User: The target is a NIPSNAP family protein from Devosia ginsengisoli.

Target sequence: MFVEQRVYTLKPGATPAFLDYYEQNGRAVQIGHLGNPVGYYSTEIGPLNQMVMSWYYASLDERTRKRQQLASDPEWMAYLKHAREWVTTQHTTILKPAPFFTEHLQAYIHRGRKS

Starting binder: SKNEEAAKELASIIITLEDGLEAVFAGIKIWIDLDGEKIDISSKEFRKKALDVIEDRLNLVKKEFKDNGVTSLAVLRQLEAAMKYLEMVKADTY

Here is the predicted structure of the unmutated complex.
């Protein structure tokens, strides 16, 4: 299992407007392809003007398949065309959950889904 | 194991190429690490320098999986994605 952490650096003061834009235009289509994220954060102290999103995948193959489906969705493409109004840079890291955290993470993801 | 390291390298290549495509489409900078240097993959100049290295790495990963007899469908799909992405990034760069 893996967690994809995506860190977006925003223009100074752009976080509220970007969160509103994302909620209105990008969140539903992204969740429709990737499922619920395991984290949505913005920096409160430290390197300011950053948003952090974290996505769970059972495998790297699943990640690639889901990201391909998302990238080809016209609604997502339309969302992305305006991202530069708020976002200046982006960085992606693939994380492996620590062995002692995996059960908690799986329980969190399972509760967020109807079984 | 050599197969696990090859799989991580393949995933890294795929993510790098995805970042390049997203950077071009969205008009944002995306920094990648290449041979100990940070490169702005949104720049055509830096992409021209990086793509030969990325292609060489992809070819080494393909050879490693072939030499070890890997037939996993997951690996084959990842290789196909990487090759498709490489062609798409090249098409936007050259």
């Amino acid at each position: 299992m893996f967690v994809e952490q995506r860190v977006y650096t925003l223009k100074p003061g752009a976080t509220p407007a970007f969160l509103d834009y994302y909620e209105q235009n990008g969140r539903a289509v992204q969740i429709g392809h990737l499922g619920n994220p395991v984290g949505y954060y913005s920096t409160e102290i430290g390197p300011l003007n950053q948003m952090v999103m974290s996505w769970y995948y059972a495998s790297l193959d699943e990640r690639t398949r889901k990201r391909q489906q998302l990238a080809s969705d016209p609604e997502w493409m339309a969302y992305l065309k305006h991202a530069r109004e708020w976002v200046t840079t982006q960085h992606t890291t693939i994380l492996k959950p620590a062995p002692f955290f995996t059960e908690h993470l799986q329980a969190y993801i399972h509760r967020g889904r109807k079984s | 194991s050599k197969n696990e390291e090859a799989a991580k390298e393949l995933a890294s290549i795929i993510i790098t190429l995805e970042d390049g495509l997203e950077a071009v489409f969205a008009g944002i900078k995306i920094w990648i690490d290449l041979d100990g240097e940070k490169i702005d993959i949104s720049s055509k100049e830096f992409r021209k320098k990086a793509l030969d290295v990325i292609e060489d790495r992809l070819n080494l990963v393909k050879k490693e999986f072939k030499d070890n007899g890997v037939t996993s469908l997951a690996v084959l799909r990842q290789l196909e994605a990487a090759m498709k992405y490489l062609e798409m990034v090249k098409a936007d760069t050259y």

Advisor: Every structure and every effect on binding described here comes from computation, not experiment.

User: Round 1 makes the binder mutations A26I/I30L. A26 hydrogen-bonds through its backbone to target R84, and I30 rests against target Q90. What happens?

Advisor: The variant is predicted to bind worse, so both mutations are dropped. It has no reliable placement on the target. Isoleucine may crowd position 26, or leucine may fit the loop poorly.

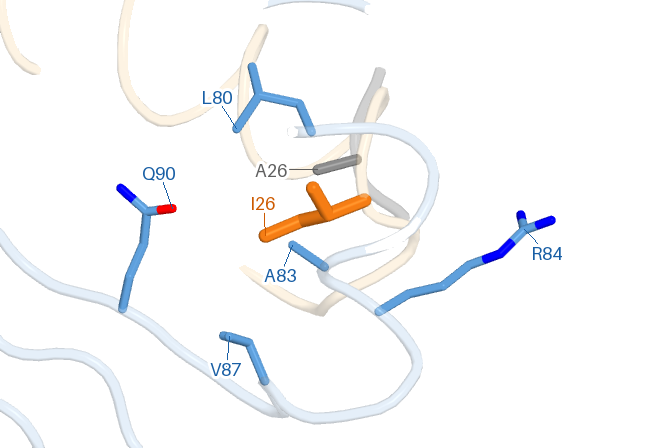
A26I near target R84, V87 and Q90, with the old side chain gray, the new one orange and target residues blue. Dashes in these pictures mark polar contacts in a single prediction; only those that persist from model to model count as bonds in the text.

User: Round 2 tries I15T/F25H in the first helix. I15 touches target R63, T92 and I94, while F25 lies against target M77, L80 and K81.

Advisor: Predicted binding is reduced, and the starting design stays. T15 keeps only target T92, and H25 makes no lasting contact. Both residues are smaller and more polar, which probably weakens two hydrophobic patches.

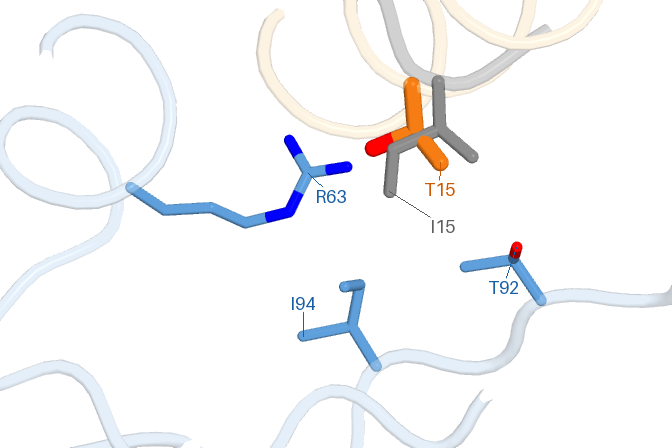
I15T with target R63, T92 and I94.

User: Round 3 is I15D/I28N. I15 has those same three partners, and I28, in the loop after that helix, contacts target R84 and V87.

Advisor: This pair is predicted to be severely damaging and is discarded. Its position on the target is uncertain, but burying polar groups in place of isoleucines is likely to be costly.

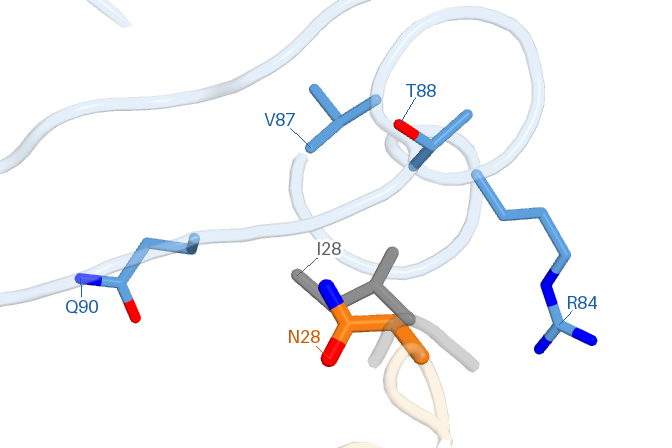
I28N laid onto the earlier design's pose, near target R84 and V87.

User: What about I28L/K29L in round 4? Beside I28 and its contacts with target R84 and V87, K29 touches target T89 and forms backbone-to-backbone hydrogen bonds with target T88 and Q90.

Advisor: It underperforms badly in silico and is not kept. No dependable complex emerges. Leucine still offers the same backbone groups, so the side chains may matter by shaping the loop against the target's strand.

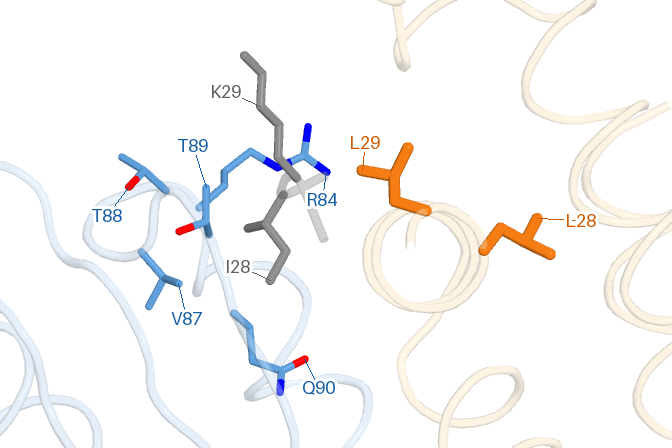
I28L/K29L laid onto the earlier design's pose, beside target V87, T88, T89 and Q90.

User: Round 5 brings F65I/Q78M. F65, in the second helix, has no regular target partner. Q78, in the third, touches target D61 and hydrogen-bonds to target T64.

Advisor: Predicted binding is greatly improved, making this the best design so far. M78 gives up the hydrogen bond but lies against target L60 as well as D61. A flexible, nonpolar chain plausibly suits that leucine. I65 stays off the interface, though it could contribute through the binder's fold.

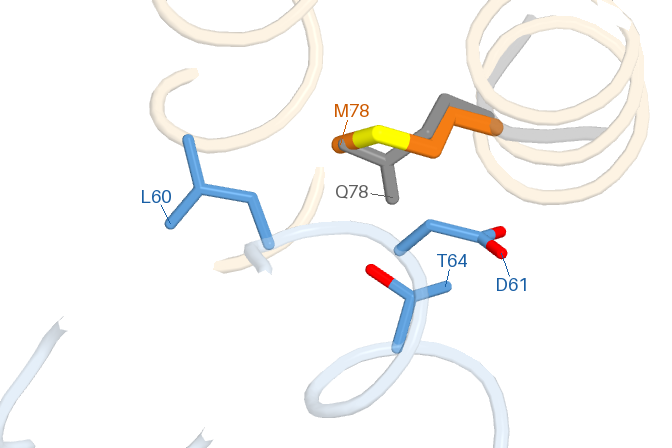
Q78M with target L60, D61 and T64.

User: Round 6 adds E22M/D92E to that. E22 forms a salt bridge with target R6, and D92, in the third helix, has no consistent contact.

Advisor: The pair is predicted to be advantageous, and the best design so far now carries all four mutations. M22 only grazes target L80 and Q90, and E92 has no partner. In the loop, I28 gains contact with target T89, and the K29 backbone hydrogen-bonds to it. A better-seated loop might outweigh the lost salt bridge, but neither mutation can be credited alone.

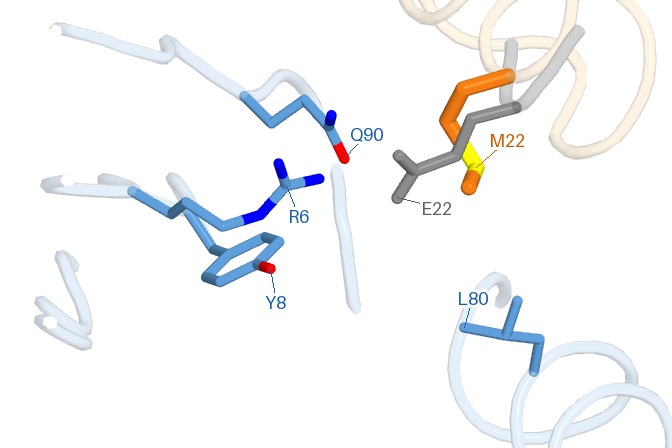
E22M with target R6, Y8, L80 and Q90.

User: Round 7 tests I15K/M78Y. I15 sits against target R63, T92 and I94, and M78 against target L60 and D61.

Advisor: The variant is predicted to bind far worse and is set aside. Its binding mode is unresolved. Lysine would bring positive charge near target R63, and a rigid tyrosine ring may not fit where methionine does.

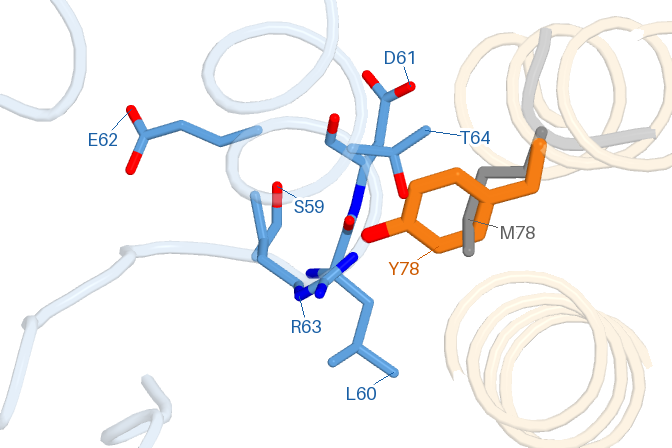
M78Y laid onto the earlier design's pose, near target L60, D61 and T64.

User: Round 8 is F25H/I28V. F25 touches target M77, L80 and K81, with a backbone hydrogen bond to target R84. I28 now meets target V87, T88 and T89.

Advisor: It underperforms in silico, so neither is retained. H25 merely brushes target R84, V28 keeps target V87 and T89 but not T88, and binder K29 loses its hydrogen bond. The smaller side chains seem to cover too little of this surface.

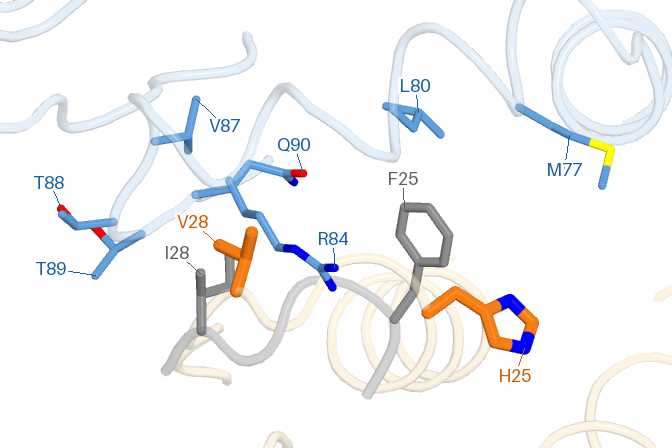
F25H/I28V with target M77, L80, R84, V87 and T89.

User: And K29D/I30F in round 9? The K29 backbone bonds to target T89, and I30 touches target Q90.

Advisor: Predicted binding is sharply reduced, and the pair is rejected. F30 still reaches target Q90, but D29 only skims target T88 and T89. Binder F25 also loses target M77, L80 and K81, suggesting that loop changes can unseat the neighboring helix.

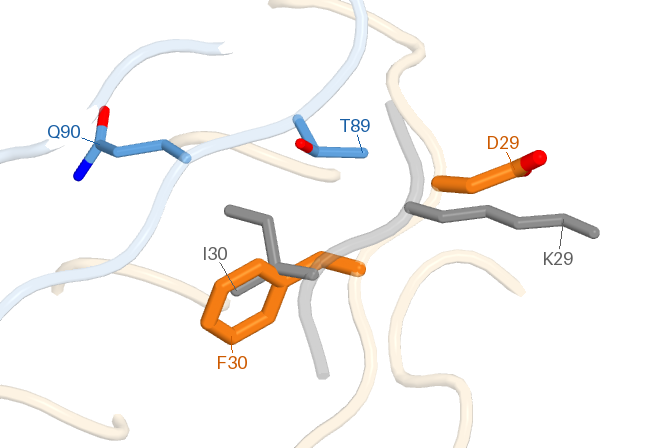
K29D/I30F with target T89 and Q90.

User: Round 10 combines E18H/M78V. E18, in the first helix, forms a salt bridge with target R63, while M78 contacts target L60 and D61.

Advisor: These are predicted to be highly damaging together and are not carried forward. No trustworthy arrangement is found. Histidine lacks the negative charge that pairs with arginine, and valine is shorter and less helix-friendly than methionine, so either could be responsible.

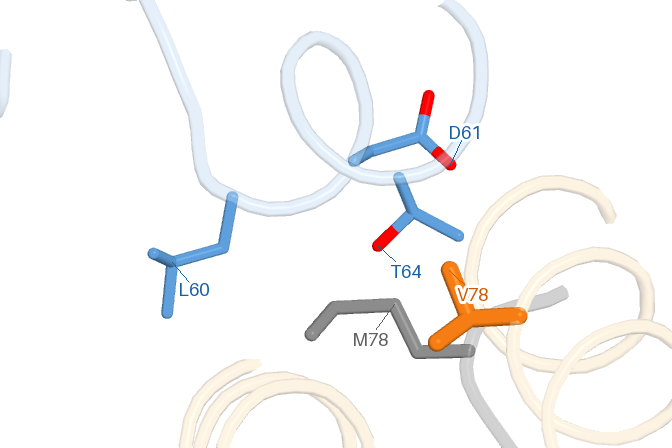
M78V with target L60, D61 and T64.

User: In round 11, A11L/I30K changes the first-helix alanine touching target L60 and the loop isoleucine touching target Q90.

Advisor: The result is predicted to bind much worse and is dropped. Where it would sit is unclear. Leucine may be too bulky at position 11, or lysine may disturb the loop.

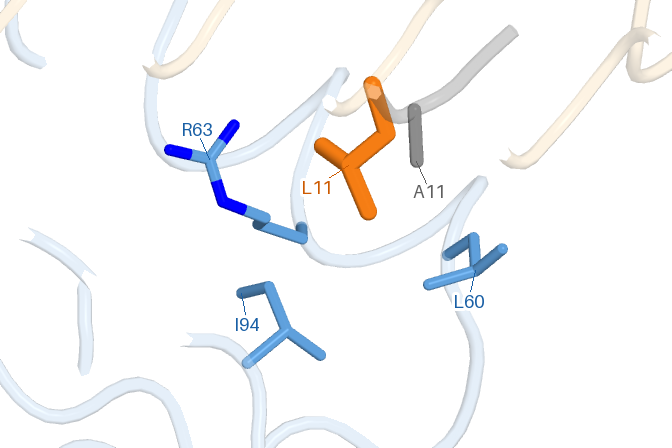
A11L with target L60, R63 and I94.

User: Round 12 tries K8I/F25L. K8, early in the first helix, is in marginal contact with target L60. F25 has target M77, L80 and K81, plus its backbone bond to target R84.

Advisor: Predicted binding is reduced, leaving the best design so far in place. I8 remains marginal, L25 holds no stable contact, and binder I28 loses target T89. Hydrophobicity alone seems insufficient at position 25, where the broad phenyl ring probably matters.

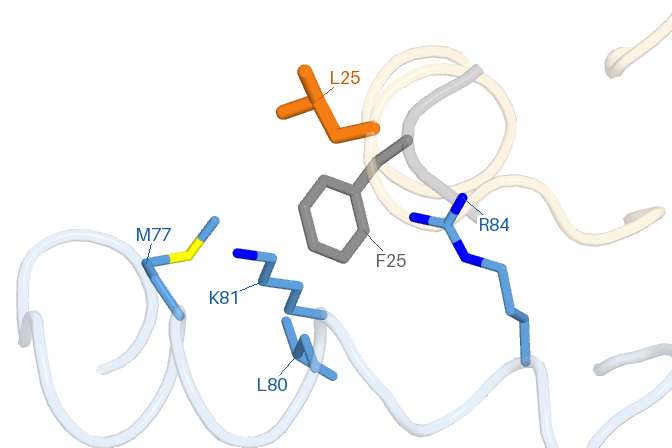
F25L with target M77, L80, K81 and R84.

User: Round 13 is I30H/A81D. I30 rests against target Q90, and binder A81, in the third helix, lightly contacts target T64 and Q68.

Advisor: It underperforms by a wide margin in silico and is discarded. The model cannot place it with confidence. Aspartate is a poor helix former and costly to bury, while histidine may not reproduce isoleucine's fit in the loop.

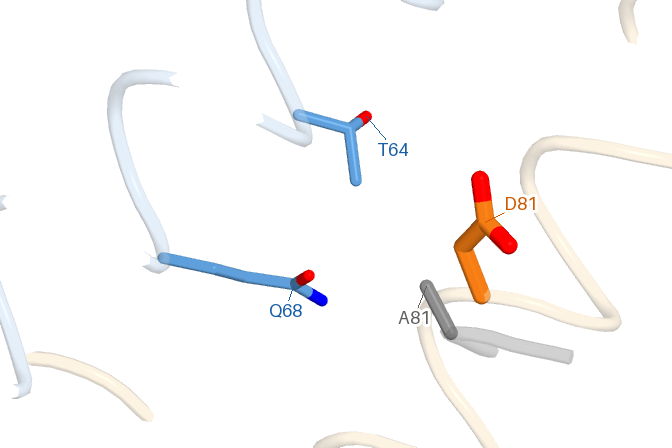
A81D with target T64 and Q68.

User: Round 14 shortens two side chains with I15V/E18D. I15 contacts target R63, T92 and I94, and E18 pairs with target R63.

Advisor: This variant is predicted to bind worse and is not adopted. V15 loses target T92, while D18 forms salt bridges with both target R63 and R67. Binder D19 gains a hydrogen bond to target T92, and K29 gains contact with target T89 and a backbone bond with target Q90. However, binder F25 loses target L80 and K81, and I28 loses target T89. The added polar contacts apparently fail to make up for lost packing.

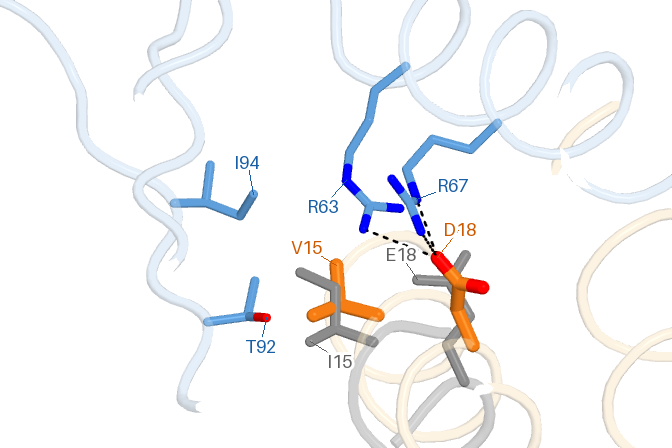
I15V/E18D with target R63, R67, T92 and I94.

User: Round 15 pairs I28N/A74Y. I28 lies along target V87, T88 and T89, and A74, in the third helix, touches target D61.

Advisor: The combination is predicted to be strongly damaging and is left behind. Y74 still touches target D61. N28 keeps only target T88, hydrogen-bonding to its backbone. Binder D19 gains contact and a hydrogen bond with target Q90, but E18 approaches the like-charged target E4, and F25 loses target M77, L80 and K81. The binder seems to shift at the expense of its hydrophobic contacts.

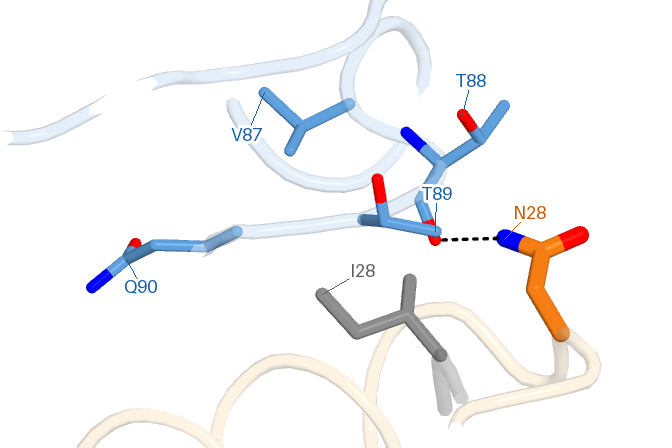
I28N with target V87, T88, T89 and Q90.

User: Round 16 makes F25L/K38E. F25 contacts target M77, L80 and K81 and bonds to target R84 through its backbone. K38, on a binder strand, has no regular target contact.

Advisor: Predicted binding is greatly reduced, so both are dropped. L25 keeps only the backbone bond, binder I28 and K29 lose their links to target T89, and E38 has no partner. Losing the ring probably hurts again, but the contacts do not explain why the fall exceeds that in round 12.

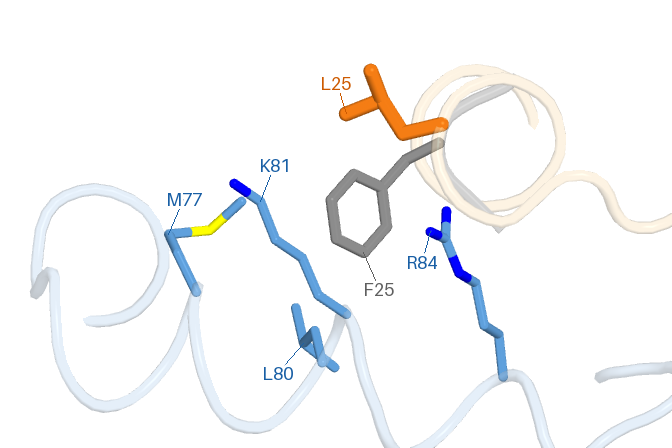
F25L beside target M77, L80, K81 and R84.

User: Which design is best overall, and what does this target want?

Advisor: The round 6 design, carrying E22M/F65I/Q78M/D92E, is predicted to bind far better than the start, with a confidently modelled interface.

Final binder: SKNEEAAKELASIIITLEDGLMAVFAGIKIWIDLDGEKIDISSKEFRKKALDVIEDRLNLVKKEIKDNGVTSLAVLRMLEAAMKYLEMVKAETY

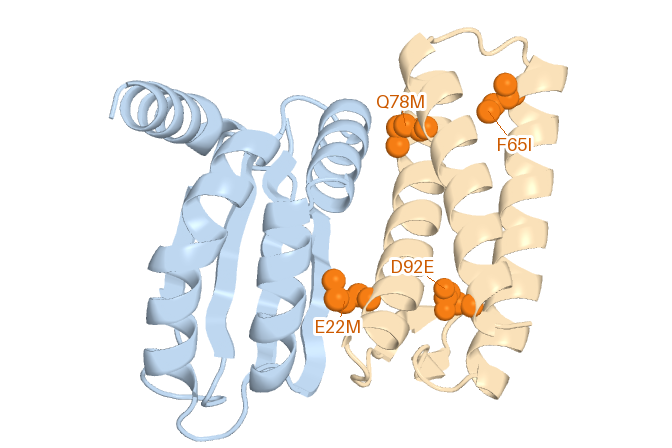
The whole final complex, with the target pale blue, the binder pale orange and side chains that differ from the start as orange spheres.

The predictions favor well-fitted hydrophobic side chains: phenylalanine at binder position 25 against target M77, L80 and K81, isoleucine at 15 against target R63, T92 and I94, and flexible methionine at 78 against target L60 and D61. They also favor the I28, K29, I30 loop along target V87 to Q90, with its backbone hydrogen bond to target T89.

Around these, binder E18 and R77 form salt bridges with target R63 and D61, and binder Y85 meets target Q68, though R77 and Y85 are never varied. The salt bridge to target R6 appears dispensable.

The predictions disfavor shrinking or adding polarity at positions 15, 25 and 28, altering the loop, replacing M78 with tyrosine or valine, and enlarging the alanines at 11, 26, 74 and 81. Because every mutation comes in a pair, these preferences are inferences, firmest where several variants agree.